# A nanobody on an SCP2 sterol-binding domain

The surface covered here combines strands, loops and a little helix on an SCP2 sterol-binding domain-containing protein from Thermanaerothrix. The binder is a nanobody of 121 residues.

Target sequence: MSENPTPACFDLVAMLAQRFDPAAARGQEGEIQFFFSGAESGACYLRMTKTACTFHLGEALYPKLTLRVDCDVWKAILRGELTWEKAMMERRFLATGSFPLLAQMPRIFKFG

Starting nanobody: QVQLVESGGGLVQAGGSLRLSCAASGFSISGHAAAWYRQAPGKEREWVAAITAELGTTRYADSVKGRFTISRDNAKNTVYLQMNSLKPEDTAVYYCNVRVMYWDSDPEDYWGQGTQVTVSA

Structure prediction before any mutation:
Amino acid sequence: MSENPTPACFDLVAMLAQRFDPAAARGQEGEIQFFFSGAESGACYLRMTKTACTFHLGEALYPKLTLRVDCDVWKAILRGELTWEKAMMERRFLATGSFPLLAQMPRIFKFG
Amino acid sequence: QVQLVESGGGLVQAGGSLRLSCAASGFSISGHAAAWYRQAPGKEREWVAAITAELGTTRYADSVKGRFTISRDNAKNTVYLQMNSLKPEDTAVYYCNVRVMYWDSDPEDYWGQGTQVTVSA
Repeated sequence: MSENPTPACFDLVAMLAQRFDPAAARGQEGEIQFFFSGAESGACYLRMTKTACTFHLGEALYPKLTLRVDCDVWKAILRGELTWEKAMMERRFLATGSFPLLAQMPRIFKFG
Repeated sequence: QVQLVESGGGLVQAGGSLRLSCAASGFSISGHAAAWYRQAPGKEREWVAAITAELGTTRYADSVKGRFTISRDNAKNTVYLQMNSLKPEDTAVYYCNVRVMYWDSDPEDYWGQGTQVTVSA
């Protein structure tokens, strides 16, 4: 965990990089951008290659998918308190970019 | 109708400066990354500089670092490239690019027609 004030949601995104399943991603590459709002705000992204996923602070140039979500909503999803499918159906986050990648995230990163 | 129009090119002596502008119409550049590319005669188009959509983080090709500065003014719907300490090797047609992300389709790249920059020795 970061020693300085870093949003807890960043740590949760970094954890997803460690859970990345390249077989589930089926060779998809690119960046997934997160913009968090609410009491904890900021920007970070995941970079996927065919074999690995890494966490980065800030903003990707050409993200394949961008998610804008309240940090508390993100925590609820990862804790299992709100399913990914319900969050998508209820528009609990805003997304632009690849719809297929958005739909596959729980399988690729093992959550939900 | 979507359009990007570059301007500001011309003939300049080595060591000089030019500022390129890229004015967008038919869409807002707010929320989209922008970039400059260039193509010299007989060469492939190469990336020069880029600026991110939200935070405005800039990145540069090694050949122009410290000499060129990309910026954007979303209120004027315009992207800029300030070119200082110009060299004959910078001679090229310069193109503006904006990549637009769509929810339900692949991203689309928009390109301008280009503006000629010629740097004399």

Numbering runs sequentially along each chain rather than following an antibody scheme. At the outset, the binder's CDR2 loop lies against target Phe35, Glu59, Leu61 and Arg68, while CDR3 reaches target Tyr62, Ala95, Thr96 and Phe99.

All structures are computed, and the effect of each change is inferred from a model's assessment of the interface, not measured. Each round alters the template, meaning the best binder so far.

## CDR2 and CDR3

Round 1 changes glutamate 54 to aspartate, leucine 55 to isoleucine and asparagine 97 to serine. Glu54 packs against target Phe35 and forms a salt bridge with Arg68, the backbone at 54 and 55 hydrogen-bonds to target Glu59, and Asn97 grazes target Tyr62. By the model's reckoning, the variant is a far weaker binder than the template. No reliable pose emerges. Aspartate may be too short for the salt bridge, but the three changes cannot be separated.

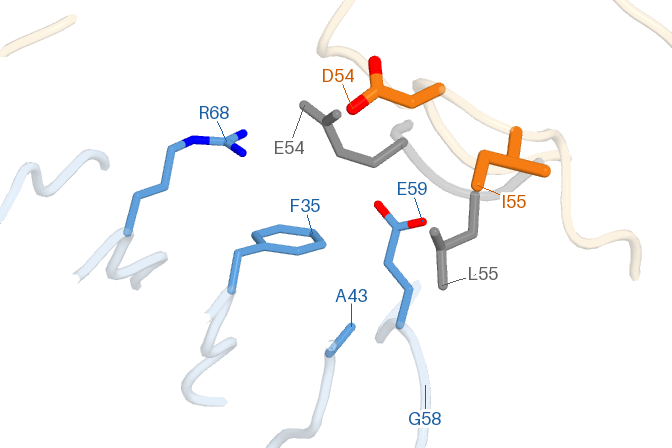
Glutamate 54 to aspartate and leucine 55 to isoleucine, laid onto the template's pose near target Phe35, Glu59 and Arg68, with old side chains gray, new ones orange and target residues blue. Only one of the repeated predictions is pictured each time, with dashes for its possible hydrogen bonds; the text follows the consensus of the predictions, so the two can differ.

Round 2 changes arginine 99 to histidine, tryptophan 103 to phenylalanine and serine 105 to arginine. Arg99 rests on target Tyr62, Trp103 covers target Ala95, Thr96 and Phe99, and Ser105 has no steady partner. The combination is classed as affinity-enhancing in the prediction and becomes the template. His99 adds a hydrogen bond to the backbone of target Pro63, Phe103 keeps target Phe99, and Arg105 pairs backbone to backbone with target Gly97. Binder Tyr37 now hydrogen-bonds to target Tyr62 as Ala33 leaves it, and binder Met101 meets target Pro63 and Leu65. CDR3 seems to settle better as a whole.

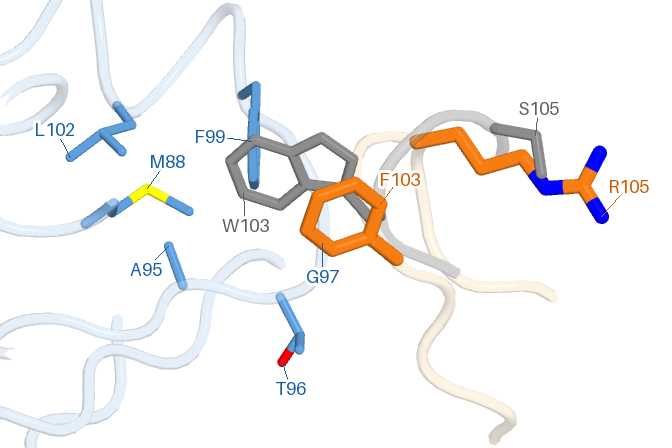
Tryptophan 103 to phenylalanine and serine 105 to arginine, near target Thr96, Gly97 and Phe99.

## Around target Glu59 and Leu61

Round 3 changes alanine 53, whose backbone bonds to target Glu59, to tyrosine. Versus the template, the variant is predicted to bind worse. Tyr53 only brushes target Glu59 and Arg68, and binder Thr52 loses target Leu61. The ring probably pushes the loop out of bonding position.

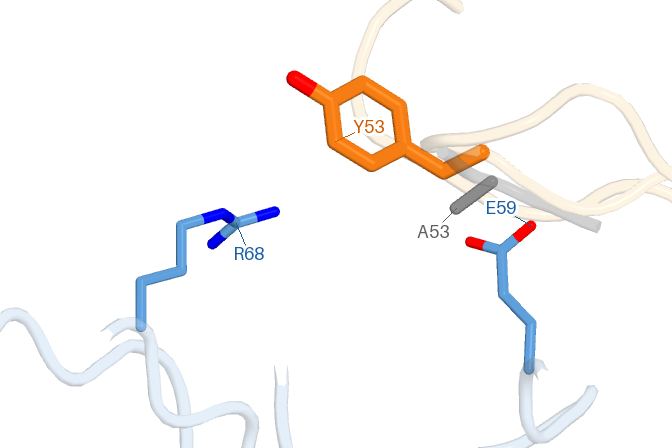
Alanine 53 to tyrosine, near target Glu59 and Arg68.

Round 4 changes alanine 33 to tyrosine, threonine 52 to arginine and aspartate 104 to tryptophan. Ala33 and Thr52 touch target Leu61, Thr52 also hydrogen-bonds to target Glu59, and Asp104 lies against target Phe99. The binder bearing these changes falls far below the template in the model. It has no dependable pose, plausibly because the larger side chains crowd a close fit.

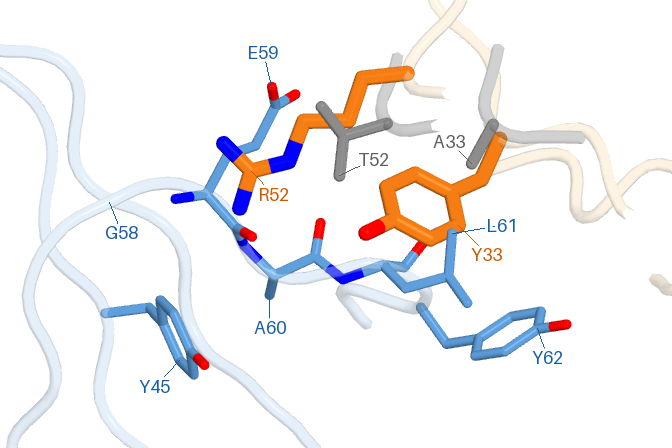
Threonine 52 to arginine and alanine 33 to tyrosine, laid onto the template's pose near target Glu59, Leu61 and Tyr62.

Round 5 changes alanine 35, which skims target Tyr62, to phenylalanine, and threonine 52, on target Glu59 and Leu61, to serine. With both in place, the binder is predicted to underperform the template greatly. The new phenylalanine meets target Leu61 and Tyr62, while Ser52 keeps its hydrogen bond but loses Leu61. Either the added ring or the missing methyl group could be responsible.

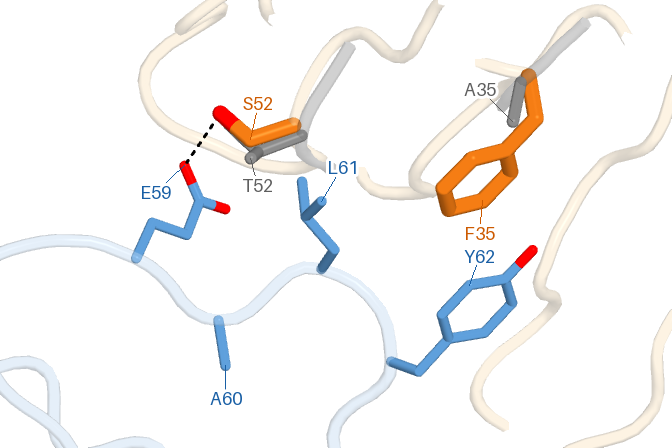
Threonine 52 to serine and alanine 35 to phenylalanine, near target Glu59, Leu61 and Tyr62.

Round 6 changes glutamate 54, the salt-bridge partner of target Arg68, to phenylalanine. As a result, predicted affinity is lost. Phe54 keeps the backbone bond and packs against target Phe35, Glu59 and Arg68, while binder Asp104 slips off target Phe99. Packing apparently cannot replace a polar partner for the arginine.

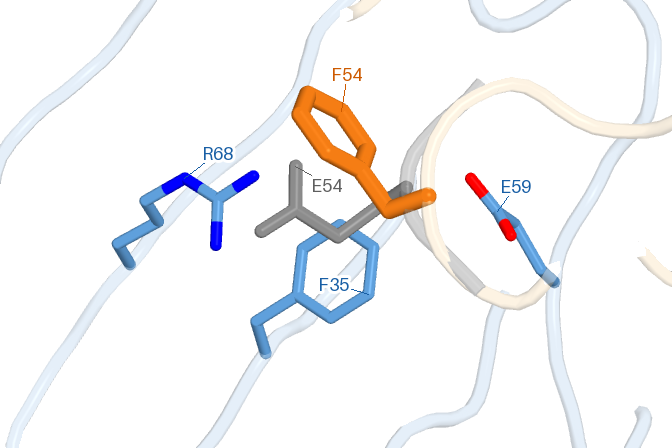
Glutamate 54 to phenylalanine, near target Phe35, Glu59 and Arg68.

## The patches at target Phe35 and Phe99

Round 7 changes leucine 55, on target Glu59, to isoleucine, and aspartate 109, at the fringe of target Tyr62, to asparagine. The model judges this variant a weaker binder than the template. Ile55 keeps its backbone bond and adds target Phe35, and Asn109 stays marginal, so the contacts do not explain the decline.

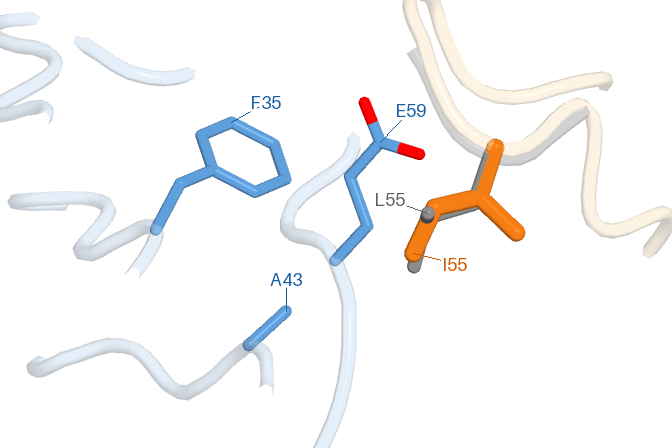
Leucine 55 to isoleucine, near target Phe35, Ala43 and Glu59.

Round 8 changes aspartate 104, on target Phe99, to isoleucine. The prediction classes the change as affinity-reducing. Yet Ile104 adds target Met88, and binder Pro107 reaches target Gly97. A branched, nonpolar side chain may suit the loop poorly despite the extra packing.

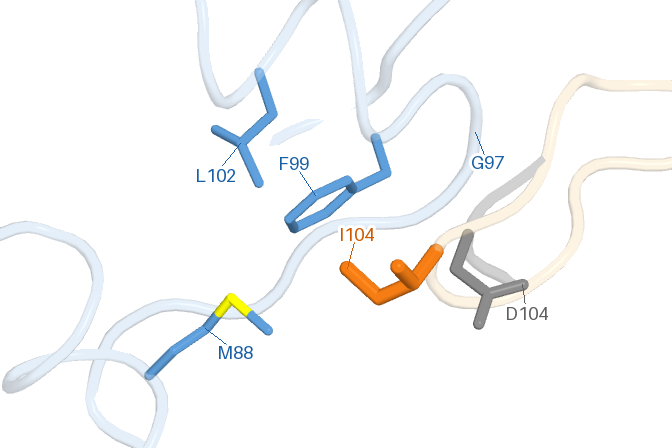
Aspartate 104 to isoleucine, near target Met88 and Phe99.

Round 9 changes threonine 52, which bonds to target Glu59 and touches Leu61, to phenylalanine. Against the template, the variant is expected to bind worse. The nanobody adopts a different pose, with Phe52 on target Trp84, Glu85, Met89 and Phe99. The original site likely has no room for a ring that also lacks threonine's hydroxyl.

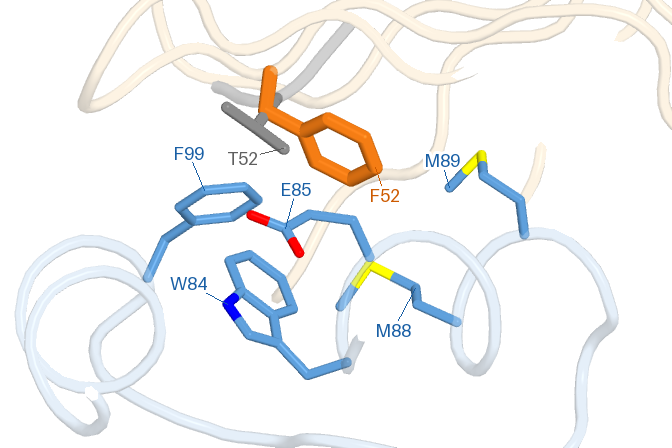
Threonine 52 to phenylalanine, with the old binder laid onto the new pose near target Trp84, Glu85, Met89 and Phe99.

Round 10 changes leucine 55, on target Glu59, to tyrosine, and aspartate 104, on target Phe99, to asparagine. The binder bearing this pair outperforms the template in the model and replaces it. Tyr55 keeps the backbone bond and extends across target Phe35 and Ala43, while Asn104 retains target Phe99. Binder His99 and Asp109 gain packing on target Pro63 and Tyr62, respectively, and Thr52 loses target Leu61. A flat ring covering the strands is a plausible benefit, though removing the charge at 104 may matter too.

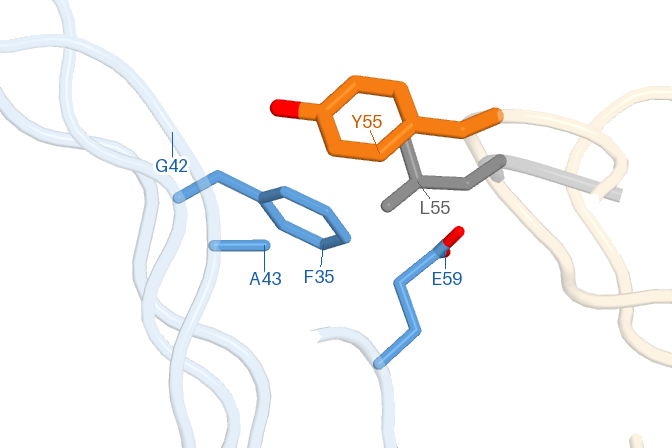
Leucine 55 to tyrosine, near target Phe35, Ala43 and Glu59.

## Target Arg68 and the loop at Tyr62

Round 11 changes glutamate 54 to isoleucine, arginine 59 to lysine and phenylalanine 103 to leucine. The original residues hold, respectively, target Arg68, the backbone of target Glu59, and target Phe99. With these changes in place, the modelled binder falls far short of the template. All three contacts vanish, although Ile54 keeps its backbone bond. CDR3 also loses packing on target Tyr62, Pro63 and Thr96, and a new bond from binder Asp106 to target Ser98 apparently cannot offset losses in both loops.

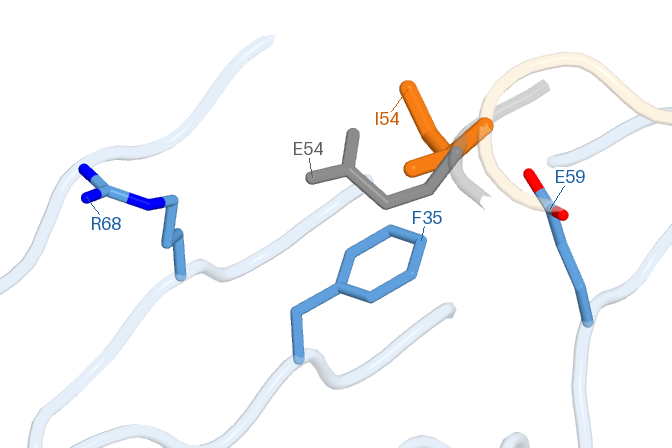
Glutamate 54 to isoleucine, near target Phe35, Glu59 and Arg68.

Round 12 changes glutamate 54, paired with target Arg68, to histidine, and aspartate 109, on target Tyr62, to asparagine. As a result, computed affinity declines. His54 keeps target Phe35 and the backbone bond but leaves Arg68 unpartnered, while Asn109 still meets target Tyr62. The unpartnered arginine may contribute, though neither change is tested alone.

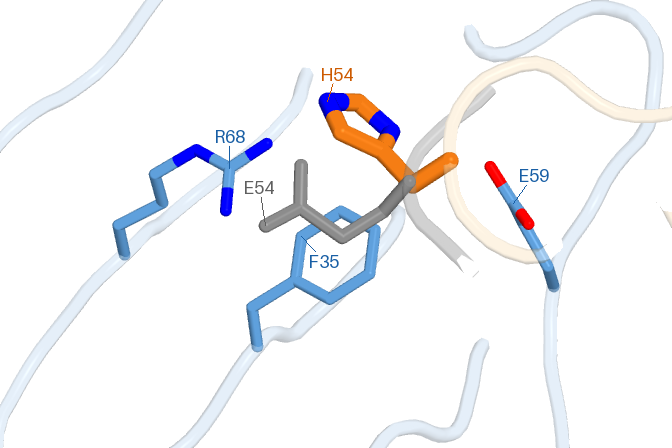
Glutamate 54 to histidine, near target Phe35, Glu59 and Arg68.

Round 13 changes asparagine 97 to tyrosine, histidine 99 to valine and phenylalanine 103 to lysine. Asn97 hydrogen-bonds to target Tyr62, His99 bonds to the backbone of target Pro63, and Phe103 rests on target Phe99. In the model's estimate, the variant is a much weaker binder than the template. No convincing pose is found. Valine's side chain cannot hydrogen-bond and lysine is a poor substitute for a ring, so several anchors probably fail together.

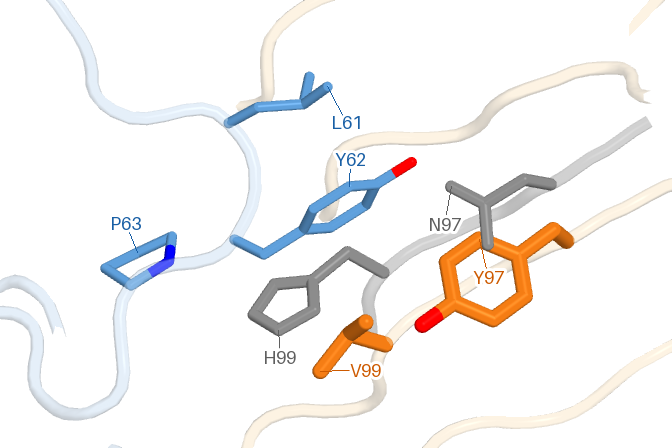
Histidine 99 to valine and asparagine 97 to tyrosine, near target Leu61, Tyr62 and Pro63.

Round 14 changes threonine 52 to methionine, tyrosine 55 to histidine and asparagine 104 back to aspartate. Thr52 and Tyr55 bond to target Glu59, Tyr55 also covers target Phe35 and Ala43, and Asn104 meets target Phe99. The set is classed as strongly affinity-reducing in the prediction. Met52 packs along target Glu59, Ala60 and Leu61 without a hydrogen bond, His55 and Asp104 make only glancing contact, and binder Phe103 leaves target Phe99. Both loops seem to loosen, despite a bond from binder Asp106 to target Ser98.

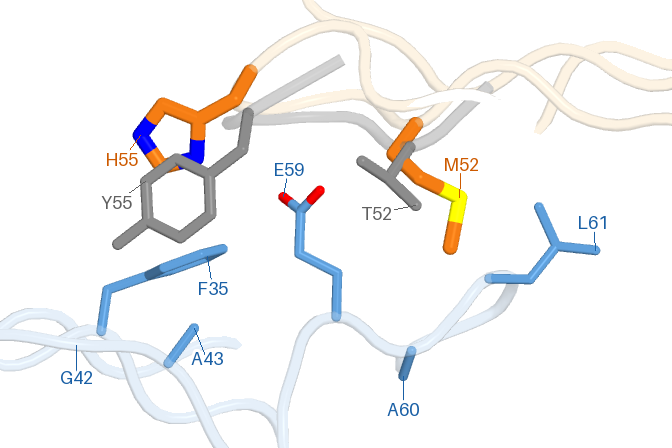
Threonine 52 to methionine and tyrosine 55 to histidine, near target Phe35, Ala43, Glu59 and Leu61.

Round 15 changes alanine 33, on target Leu61, to serine, and glutamate 54, paired with target Arg68, to histidine. Versus the template, the variant is predicted to bind about equally well, and it is not carried forward. Ser33 bonds to the backbone of target Leu61, binder Arg59 packs against that leucine, and His54 this time hydrogen-bonds to target Arg68 as well as Glu59. These additions may compensate for the salt bridge.

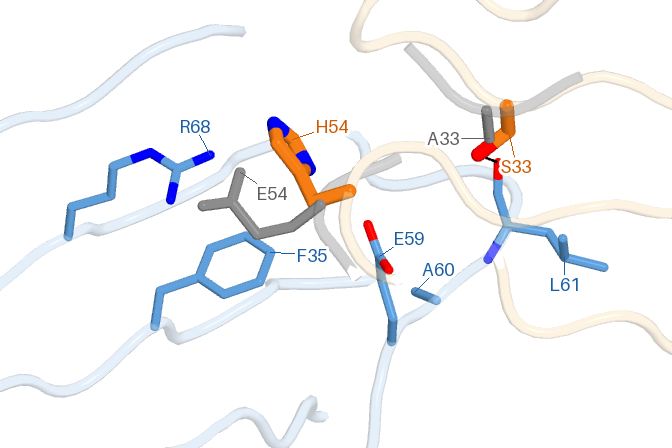
Glutamate 54 to histidine and alanine 33 to serine, near target Glu59, Leu61 and Arg68.

## The flanks of CDR3

Round 16 changes aspartate 109, which lies against target Tyr62, to threonine. The binder bearing this change surpasses the template in the model and takes its place. Thr109 scarcely reaches that tyrosine, so contacts do not explain the gain. Loss of charge is a doubtful explanation, since both variants with asparagine here fare worse, albeit alongside other changes.

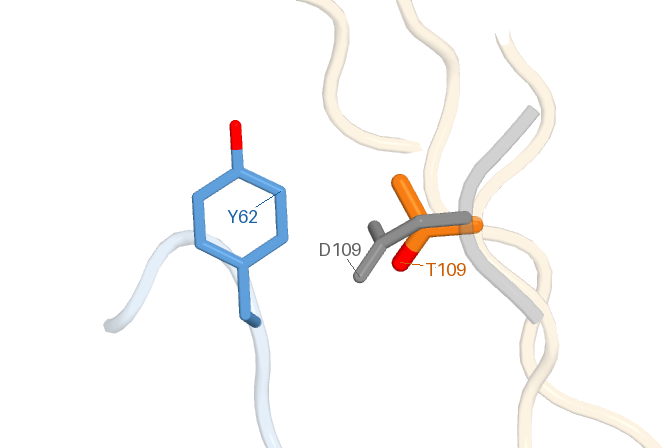
Aspartate 109 to threonine, near target Tyr62.

Round 17 changes tyrosine 102 to alanine, asparagine 104 to histidine and arginine 105 to serine. Tyr102 and Arg105 pair backbone to backbone with target Gly97, and Asn104 touches target Phe99. With these in place, the binder is predicted to trail the template badly. Ala102 keeps its bond, but Ser105 does not, His104 merely grazes the target, and binder His99 loses packing on target Pro63. The original side chains may help shape the loop for backbone pairing.

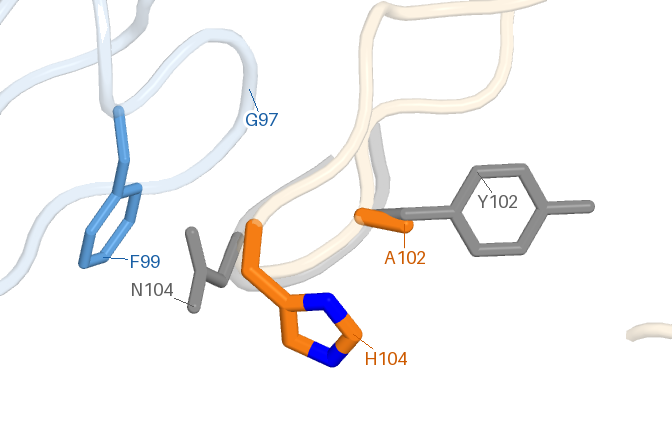
Asparagine 104 to histidine and tyrosine 102 to alanine, near target Gly97 and Phe99.

## The whole interface

The best design comes from round 16 and carries Tyr55, His99, Phe103, Asn104, Arg105 and Thr109. It is predicted to bind far better than the starting nanobody, and the model is confident of its interface.

Final nanobody: QVQLVESGGGLVQAGGSLRLSCAASGFSISGHAAAWYRQAPGKEREWVAAITAEYGTTRYADSVKGRFTISRDNAKNTVYLQMNSLKPEDTAVYYCNVHVMYFNRDPETYWGQGTQVTVSA

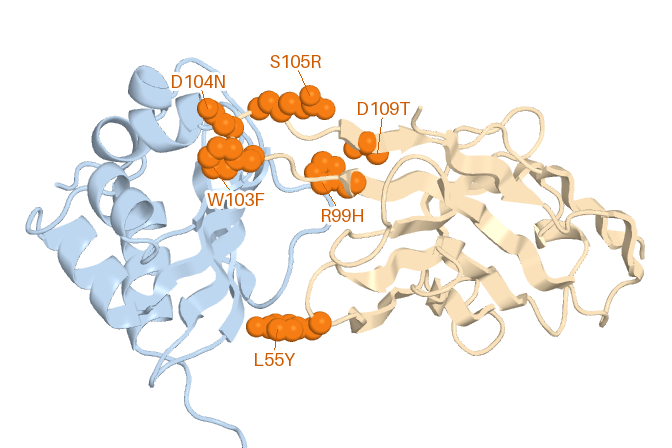
The final complex, with the target pale blue, the binder pale orange and side chains that differ from the start as orange spheres.

The predictions favor a CDR2 that wraps target Glu59 in hydrogen bonds, using binder Thr52, Arg59 and the backbone of residues 53 to 55. Position 53 does better small, and 54 suits a polar partner for target Arg68, with glutamate the most dependable. Tyrosine at 55 covers target Phe35 and Ala43.

Along the neighboring target loop, the favored binder has small residues at 33 and 35, with Tyr37, Asn97 and His99 hydrogen-bonding to target Tyr62 and Pro63, and Met101 packing beside them. Further on, the binder backbone at 102 and 105 pairs with target Gly97, an aromatic ring at 103 meets target Met88 and Phe99, and a compact polar residue suits 104. Threonine is preferred at 109. Of the retained changes, only that last one is tested alone.

The predictions disfavor bulk at binder positions 52 and 53, nonpolar replacements at 54 and 104, and, more tentatively, large rings at 33 and 35 or loss of the ring at 103. On this surface, added packing seldom appears to repay a lost polar anchor.